# Shaping a helical minibinder against a STAS domain protein

The starting design was a helical minibinder of 76 residues, modelled against a STAS domain-containing protein from Enterobacterales.

Target sequence: MSDQLRWELKAEQLCLIGELERETLLPLWQQRELVMERVESIDVSALERVDSGGLALLVHLRQIAIRHGRKPRFTGINDKLNSLIALYNLQKIISSSD

Starting design: SEEDIKEADELAEEAVEEVKEEDPNLTEEDAEEFKEEIKEELREFAKSPRLKKFLKFFAELYKSLLRAIVEAKKLQ

Here is the predicted structure of the unmutated complex.
């Protein structure tokens, strides 16, 4: 089980590490409300792989932050994730901040 | 497993219908296209012994994706 998803909360930033895929995303999904309680930005620079399920989770986490009245930011989006975002035409709602 | 696939298909249809009711900007054409995509994804979860018991949670996940796609179209 070397392909796992991990995360760290550093103040108001959620850092996602490893694999964010259909087979790995469930623990974060199950804790999503607690994890996102105070989050304003999501750093995805340490994600090695993301599939459509992972992208859907990122979108859902964004919705939680918006529900809490925030303008969530994504940082560290790599080329592979950008391609997936473009496939779904989501560039206007998920794009790298800075 | 056939019953799991049927459940996956039903959840996909329910997810798309819910978003259609929430947002009139989701056209019938886009709804049908995304419904087939969600069905394919949920069927993969239904085939996994570990993941099939979470089909309802995964349906919520893809519903969020569809909502984002609709939102993105409004911003254009």
């Amino acid at each position: 089980m070397s392909d796992q998803l991990r995360w760290e909360l550093k103040a108001e930033q959620l850092c996602l590490i490893g694999e964010l895929e259909r087979e790995t995303l469930l623990p974060l999904w199950q804790q999503r409300e607690l994890v996102m309680e105070r989050v304003e930005s999501i750093d995805v620079s340490a994600l090695e792989r993301v599939d459509s399920g992972g992208l859907a989770l990122l979108v859902h986490l964004r919705q939680i932050a918006i529900r809490h009245g925030r303008k969530p930011r994504f940082t560290g989006i790599n080329d592979k994730l950008n391609s997936l975002i473009a496939l779904y035409n989501l560039q206007k709602i998920i794009s790298s901040s800075d | 497993s056939e019953e799991d696939i049927k459940e996956a298909d039903e959840l996909a249809e329910e997810a798309v219908e819910e978003v259609k009711e929430e947002d009139p900007n989701l056209t019938e054409e886009d709804a049908e296209e995304f419904k087939e995509e969600i069905k394919e994804e949920l069927r993969e979860f239904a085939k996994s012994p570990r993941l099939k018991k979470f089909l309802k949670f995964f349906a919520e996940l893809y519903k969020s994706l569809l909502r984002a796609i609709v939102e993105a179209k409004k911003l254009q």

The binder's third helix lay along a largely hydrophobic surface that included target Leu25, Leu26, Trp29, Ala56 and Val59, and its far end reached target Arg62 and Lys92. The second helix met target Arg22 and Tyr88.

All structures and binding effects here are computed, not measured, and may be mistaken. Each mutant was compared with the parent, the best design up to that point. Substituted positions always belong to the binder.

## Glu60→Ile + Leu65→Met

Glu60 rested against target Trp29, and Leu65 against target Ala56 and Tyr88. This pair of substitutions was predicted to diminish binding. Ile60 still met Trp29, and Met65 additionally reached target Leu55 and Leu90, so wider contact did not mean a better fit. The parent was kept.

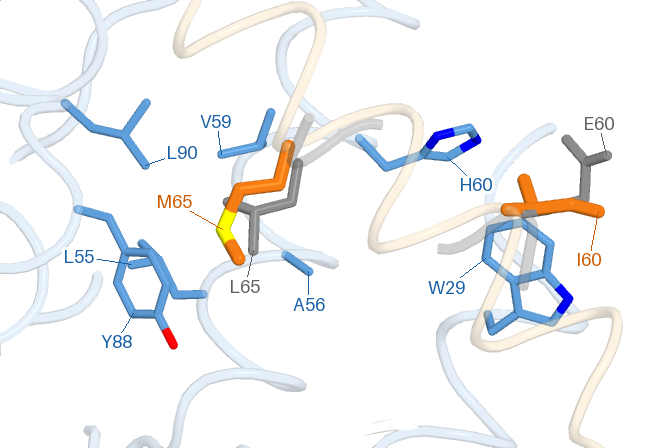
Leu65→Met and Glu60→Ile near target Trp29, Ala56 and Tyr88, with old side chains gray, new ones orange and target residues blue. Dashes in these pictures mark polar contacts in a single prediction; the text follows the consensus of the predictions, so the two can differ.

## Glu41→Asn + Glu71→Asp

Glu41 formed a salt bridge with target Arg22, while Glu71 paired with target Arg62 and touched target Ile93. The mutant ranked worse and was dropped. Neutral Asn41 hydrogen-bonded to Arg22 and target Ser52, and Asp71 made no lasting contact, probably being too short. Either change could have been responsible.

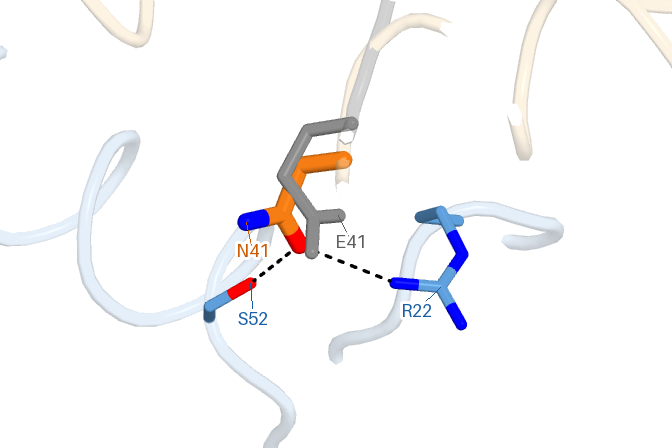
Glu41→Asn beside target Arg22 and Ser52.

## Glu29→Lys

Glu29, on the second helix, had no steady contact with the target. Reversing its charge left the modelled interaction essentially unchanged. Lys29 found no partner either, which likely explains the indifference, and the parent stayed.

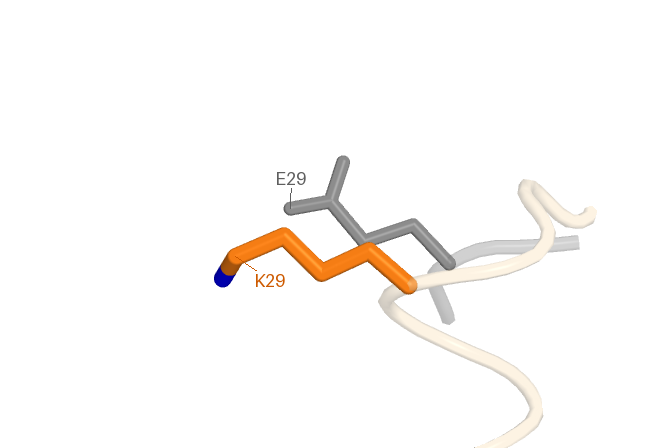
Glu29→Lys, with no target residue near enough to draw.

## Ser64→His

Ser64 lay against target His60 and hydrogen-bonded to it. Histidine here was predicted to destabilize the complex. It touched His60 without the hydrogen bond, and binder Glu60 came away from target Trp29. A small hydroxyl seemed to suit this spot better than a ring, and serine was retained.

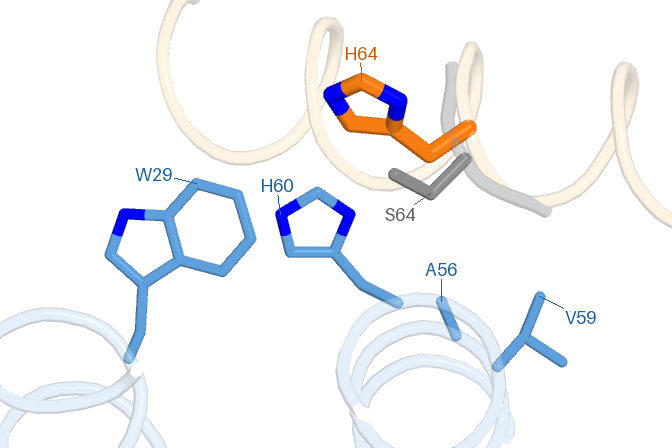
Ser64→His among target Trp29, Ala56, Val59 and His60.

## Leu51→Ile + Tyr62→His

Leu51 only grazed target Arg22 and Glu23, whereas Tyr62 sat on target Gly53 and hydrogen-bonded to its backbone. The mutant ranked far worse and was discarded. It could not be placed reliably on the target, so no new contacts could be read. Histidine may have lacked tyrosine's reach, or β-branched isoleucine may have disturbed the helix.

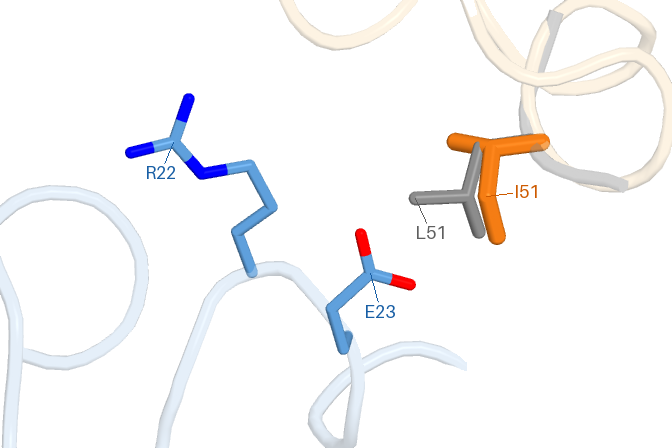
Leu51→Ile near target Arg22 and Glu23, with the mutant laid onto the parent's pose.

## Glu41→Asp

Glu41, the partner of target Arg22, was now shortened with its charge intact. The result was expected to be a much weaker binder and was rejected. Asp41 kept the salt bridge and added a hydrogen bond to target Ser52, but binder Phe34 replaced Glu37 in packing against target Tyr88. The shorter side chain may have pulled the second helix into a poorer position.

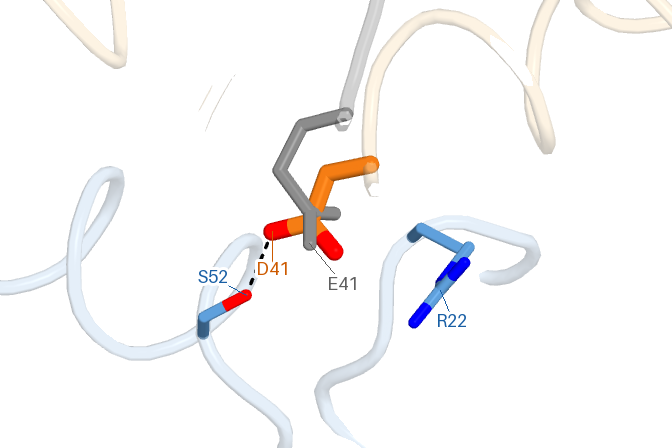
Glu41→Asp next to target Arg22 and Ser52.

## Glu37→Asp + Phe45→Glu

Glu37 touched and hydrogen-bonded to target Tyr88, and Phe45 leaned on target Arg22. Together, the substitutions were predicted to boost binding, and this mutant became the parent. Asp37 scarcely reached Tyr88, while Glu45 stayed against Arg22 and formed a salt bridge with it. Binder Phe58 also settled against that arginine. The added charge pairing is a plausible cause, though neither substitution was tested alone.

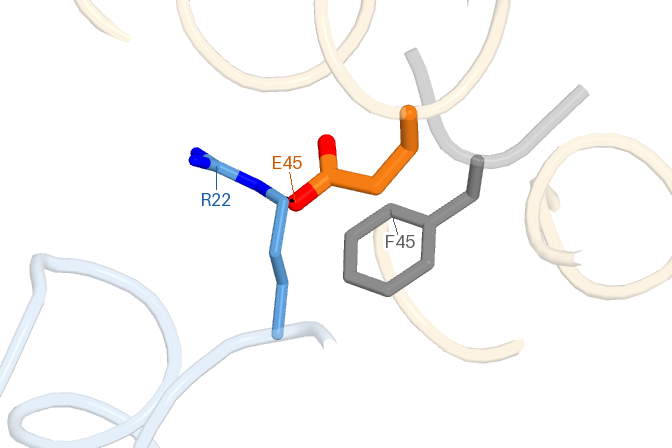
Phe45→Glu beside target Arg22.

## Leu51→Gln + Gln76→Arg

In the new parent, Leu51 packed against target Arg22 and Glu23, and the terminal Gln76 brushed target Lys92. The modelled interaction got much weaker, so neither substitution was kept. Both new side chains made only glancing contact, and binder Arg50 lost its hydrogen bond to the Glu23 backbone. Lost hydrophobic packing may have loosened this end of the helix, although Arg76 could also have repelled Lys92.

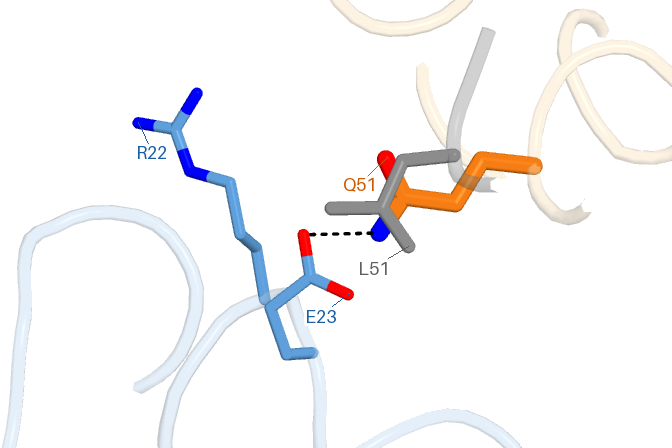
Leu51→Gln near target Arg22 and Glu23.

## Arg67→Glu

Arg67 belonged to the third helix but had no steady target partner. Its charge reversal ranked worse, leaving the parent in place. Glu67 had no partner either, and the small contact shifts elsewhere offered no clear explanation.

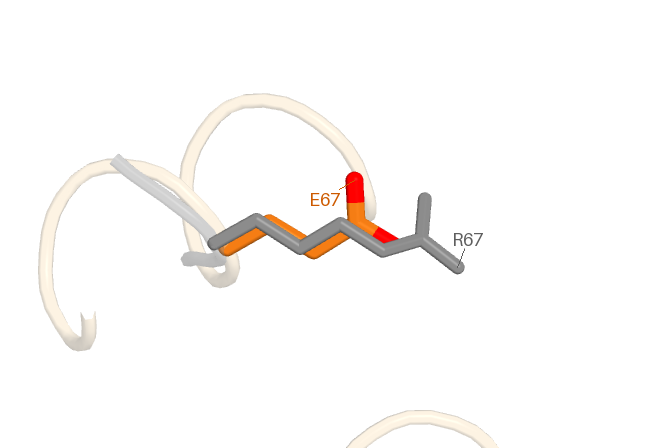
Arg67→Glu, with no target residue within drawing range.

## Ala68→Phe + Glu71→Val

Ala68 sat against target Val59, and Glu71 bridged to target Arg62 while touching target Ile93. This mutant was predicted to destabilize the complex severely and was set aside. Phe68 spread over Val59, Ile93 and target Gln63, while Val71 lost contact. Binder Leu61 and Leu65 each gave up some packing, suggesting that the ring propped the helix away, though the missing salt bridge may have mattered too.

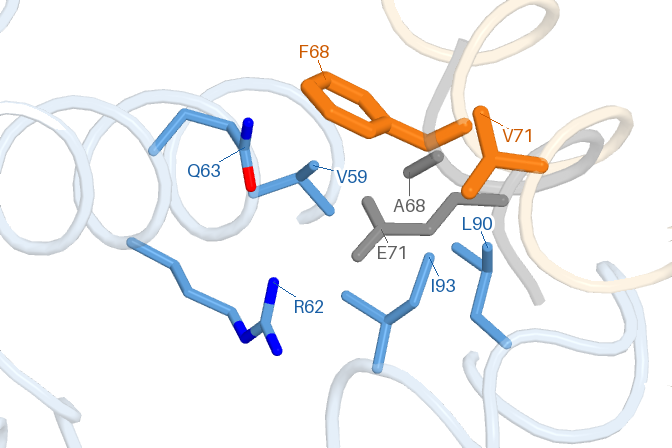
Ala68→Phe and Glu71→Val facing target Val59, Arg62, Gln63 and Ile93.

## Lys73→Ala

Lys73 made no sustained contact with the target. The alanine mutant was expected to be a weaker binder and was not adopted. Ala73 also stayed clear, but binder Leu65 lost target Leu55 and binder Ala72 lost target Ile93. Any effect was presumably indirect.

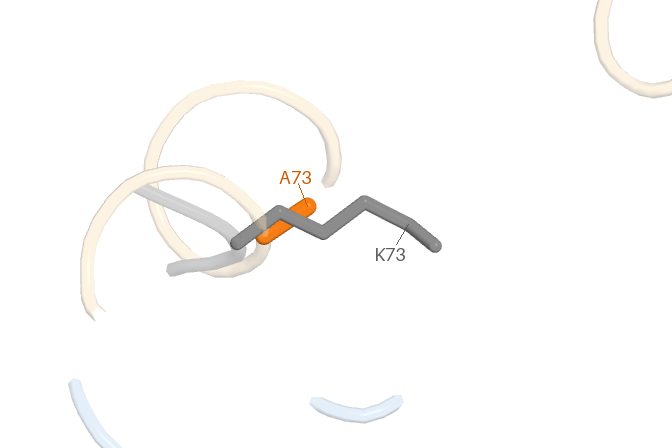
Lys73→Ala, too far from the target for any of its residues to be drawn.

## Phe57→Met

Phe57 lay against target Leu25, Leu26 and Trp29. Methionine was predicted to stabilize the complex and was carried into the next parent. It kept the same partners, and binder Glu60 regained Trp29. A flexible, unbranched side chain probably fitted this hydrophobic patch more comfortably than a rigid ring.

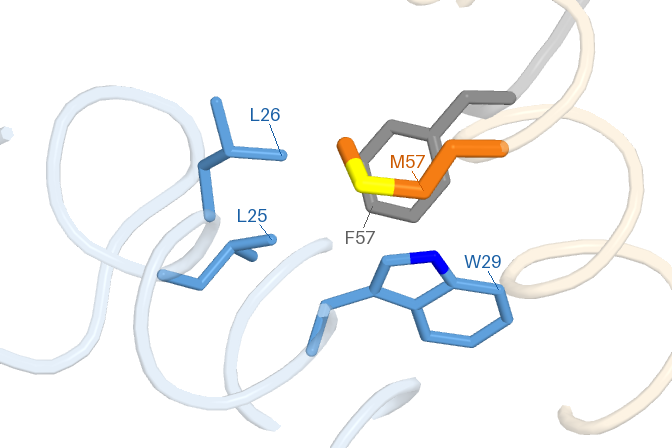
Phe57→Met against target Leu25, Leu26 and Trp29.

## Phe54→Asn + Ala68→Gly

Phe54 covered target Leu26, and Ala68 touched target Val59. With both made smaller, the modelled interaction got stronger, and the mutant took over as parent. Asn54 still met Leu26, while Gly68 only skimmed Val59 and target Gln63, Leu90 and Ile93. Less bulk may have let the helix seat more easily, but the contacts did not show why, or which substitution helped.

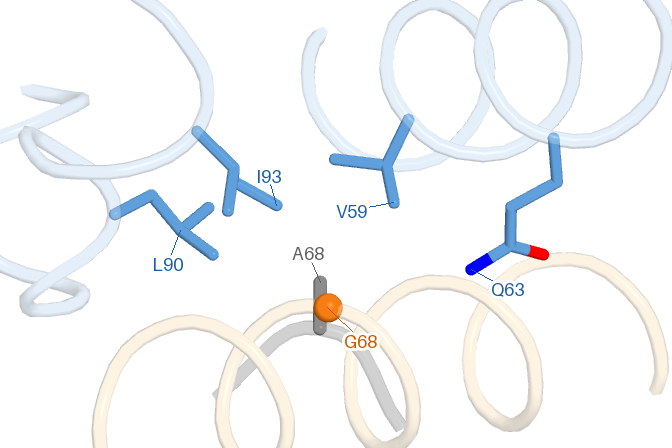
Ala68→Gly opposite target Val59, Gln63, Leu90 and Ile93.

## Leu61→Tyr

Leu61 nestled among target Leu25, Trp29, Ala56 and Leu57. Tyrosine was predicted to diminish binding sharply, so leucine stayed. Tyr61 failed to reach Leu57, binder Asn54 lost target Leu26, and binder Met57 lost Leu25. The larger, more polar ring apparently could not sit as deeply in this hydrophobic hollow.

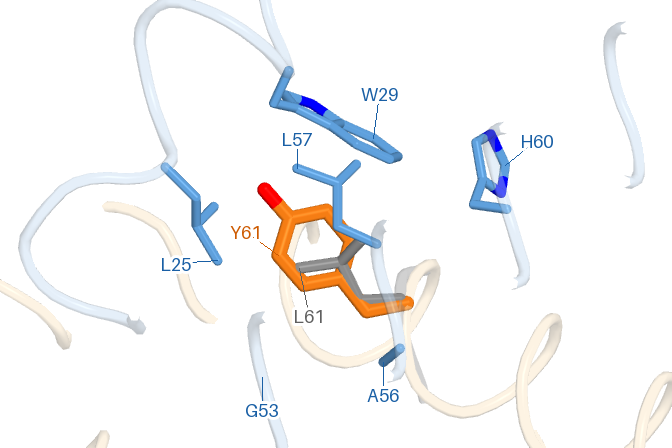
Leu61→Tyr among target Leu25, Trp29, Ala56 and Leu57.

## Glu45→His + Ile69→Val

Glu45 was salt-bridged to target Arg22, and Ile69 touched target Leu90. The mutant ranked about level with the parent, which was retained. His45 packed against Arg22 and Val69 kept Leu90. Binder Glu41 also lost its bridge to Arg22, so packing could perhaps stand in for charge pairing there.

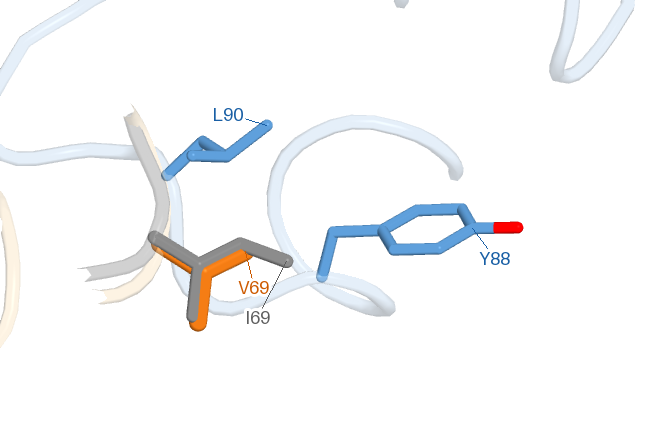
Ile69→Val near target Tyr88 and Leu90.

## Met57→Leu + Phe58→Trp

Met57 spanned target Leu25, Leu26 and Trp29, while Phe58 rested on target Arg22. This combination was expected to be a far weaker binder and went no further. Leu57 on the binder kept only Trp29, and Trp58 touched Arg22 and Leu25. Binder Arg50 and Leu51 lost their hold on target Glu23, and Asn54 left Leu26. Tryptophan's bulk, leucine's shorter reach or both may have lifted the start of the helix.

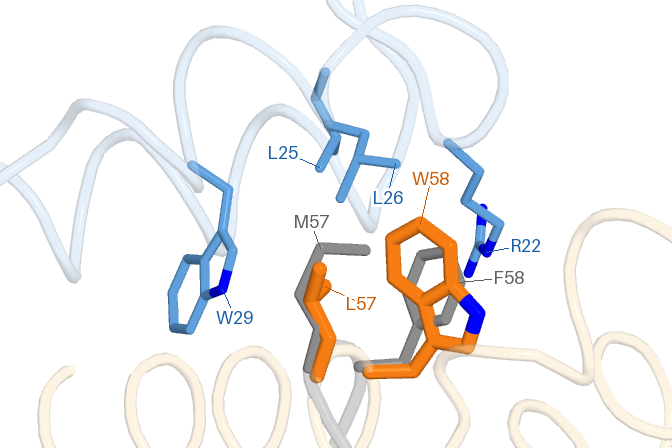
Met57→Leu and Phe58→Trp beside target Arg22, Leu25, Leu26 and Trp29.

## Phe34→Ala + Gly68→Ala

Phe34 had no steady target contact, and Gly68 lay only lightly against target Val59 and its neighbors. Predicted binding hardly changed, and the parent stood. Ala34 stayed out of contact, while Ala68 packed on Val59 again. Position 68 thus seemed to accept either small residue, hinting that the earlier gain owed more to Asn54.

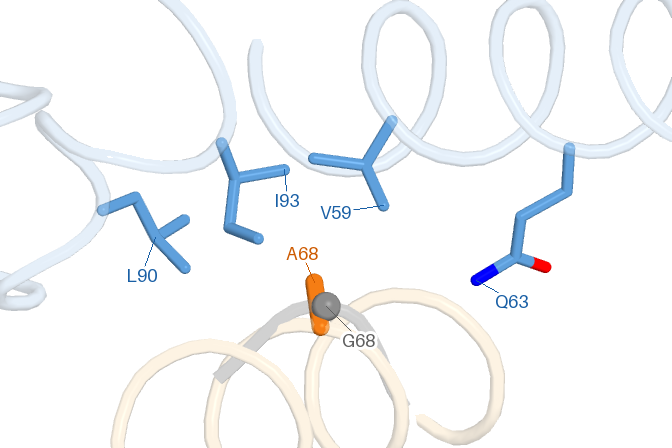
Gly68→Ala opposite target Val59, Gln63, Leu90 and Ile93.

## The resulting design

The best design carried Glu37→Asp + Phe45→Glu + Phe54→Asn + Phe57→Met + Ala68→Gly. It ranked far better than the start, and its interface was predicted with confidence.

Final design: SEEDIKEADELAEEAVEEVKEEDPNLTEEDAEEFKEDIKEELREEAKSPRLKKNLKMFAELYKSLLRGIVEAKKLQ

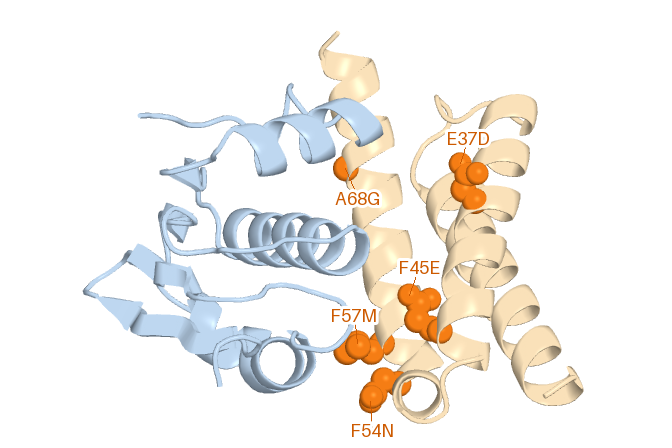
The whole final complex, with the target pale blue, the binder pale orange and side chains that differ from the start as orange spheres.

## What this target wants from a binder

The predictions favored a helix with moderately sized hydrophobic side chains at its center: Met57 across target Leu25, Leu26 and Trp29, Leu61 in the adjoining hollow, and Leu65 on target Ala56 and Tyr88. Small residues suited binder position 64, where serine hydrogen-bonded to target His60, and position 68, opposite target Val59. Position 54 needed no aromatic ring.

Around target Arg22, the favored arrangement combined Glu41 and Glu45 with packing from Leu51 and Phe58 and a hydrogen bond from Tyr62. Glutamate's length appeared to matter at position 41, whereas position 45 was more tolerant. At the other end, Glu71 paired with target Arg62, and both mutants that replaced it fared worse, though each carried another substitution.

The models argued against Asp41, His64 and Tyr61 and, less conclusively, against large rings at position 68 or tryptophan at 58. They also favored keeping binder Arg67 and Lys73, although neither steadily touched the target.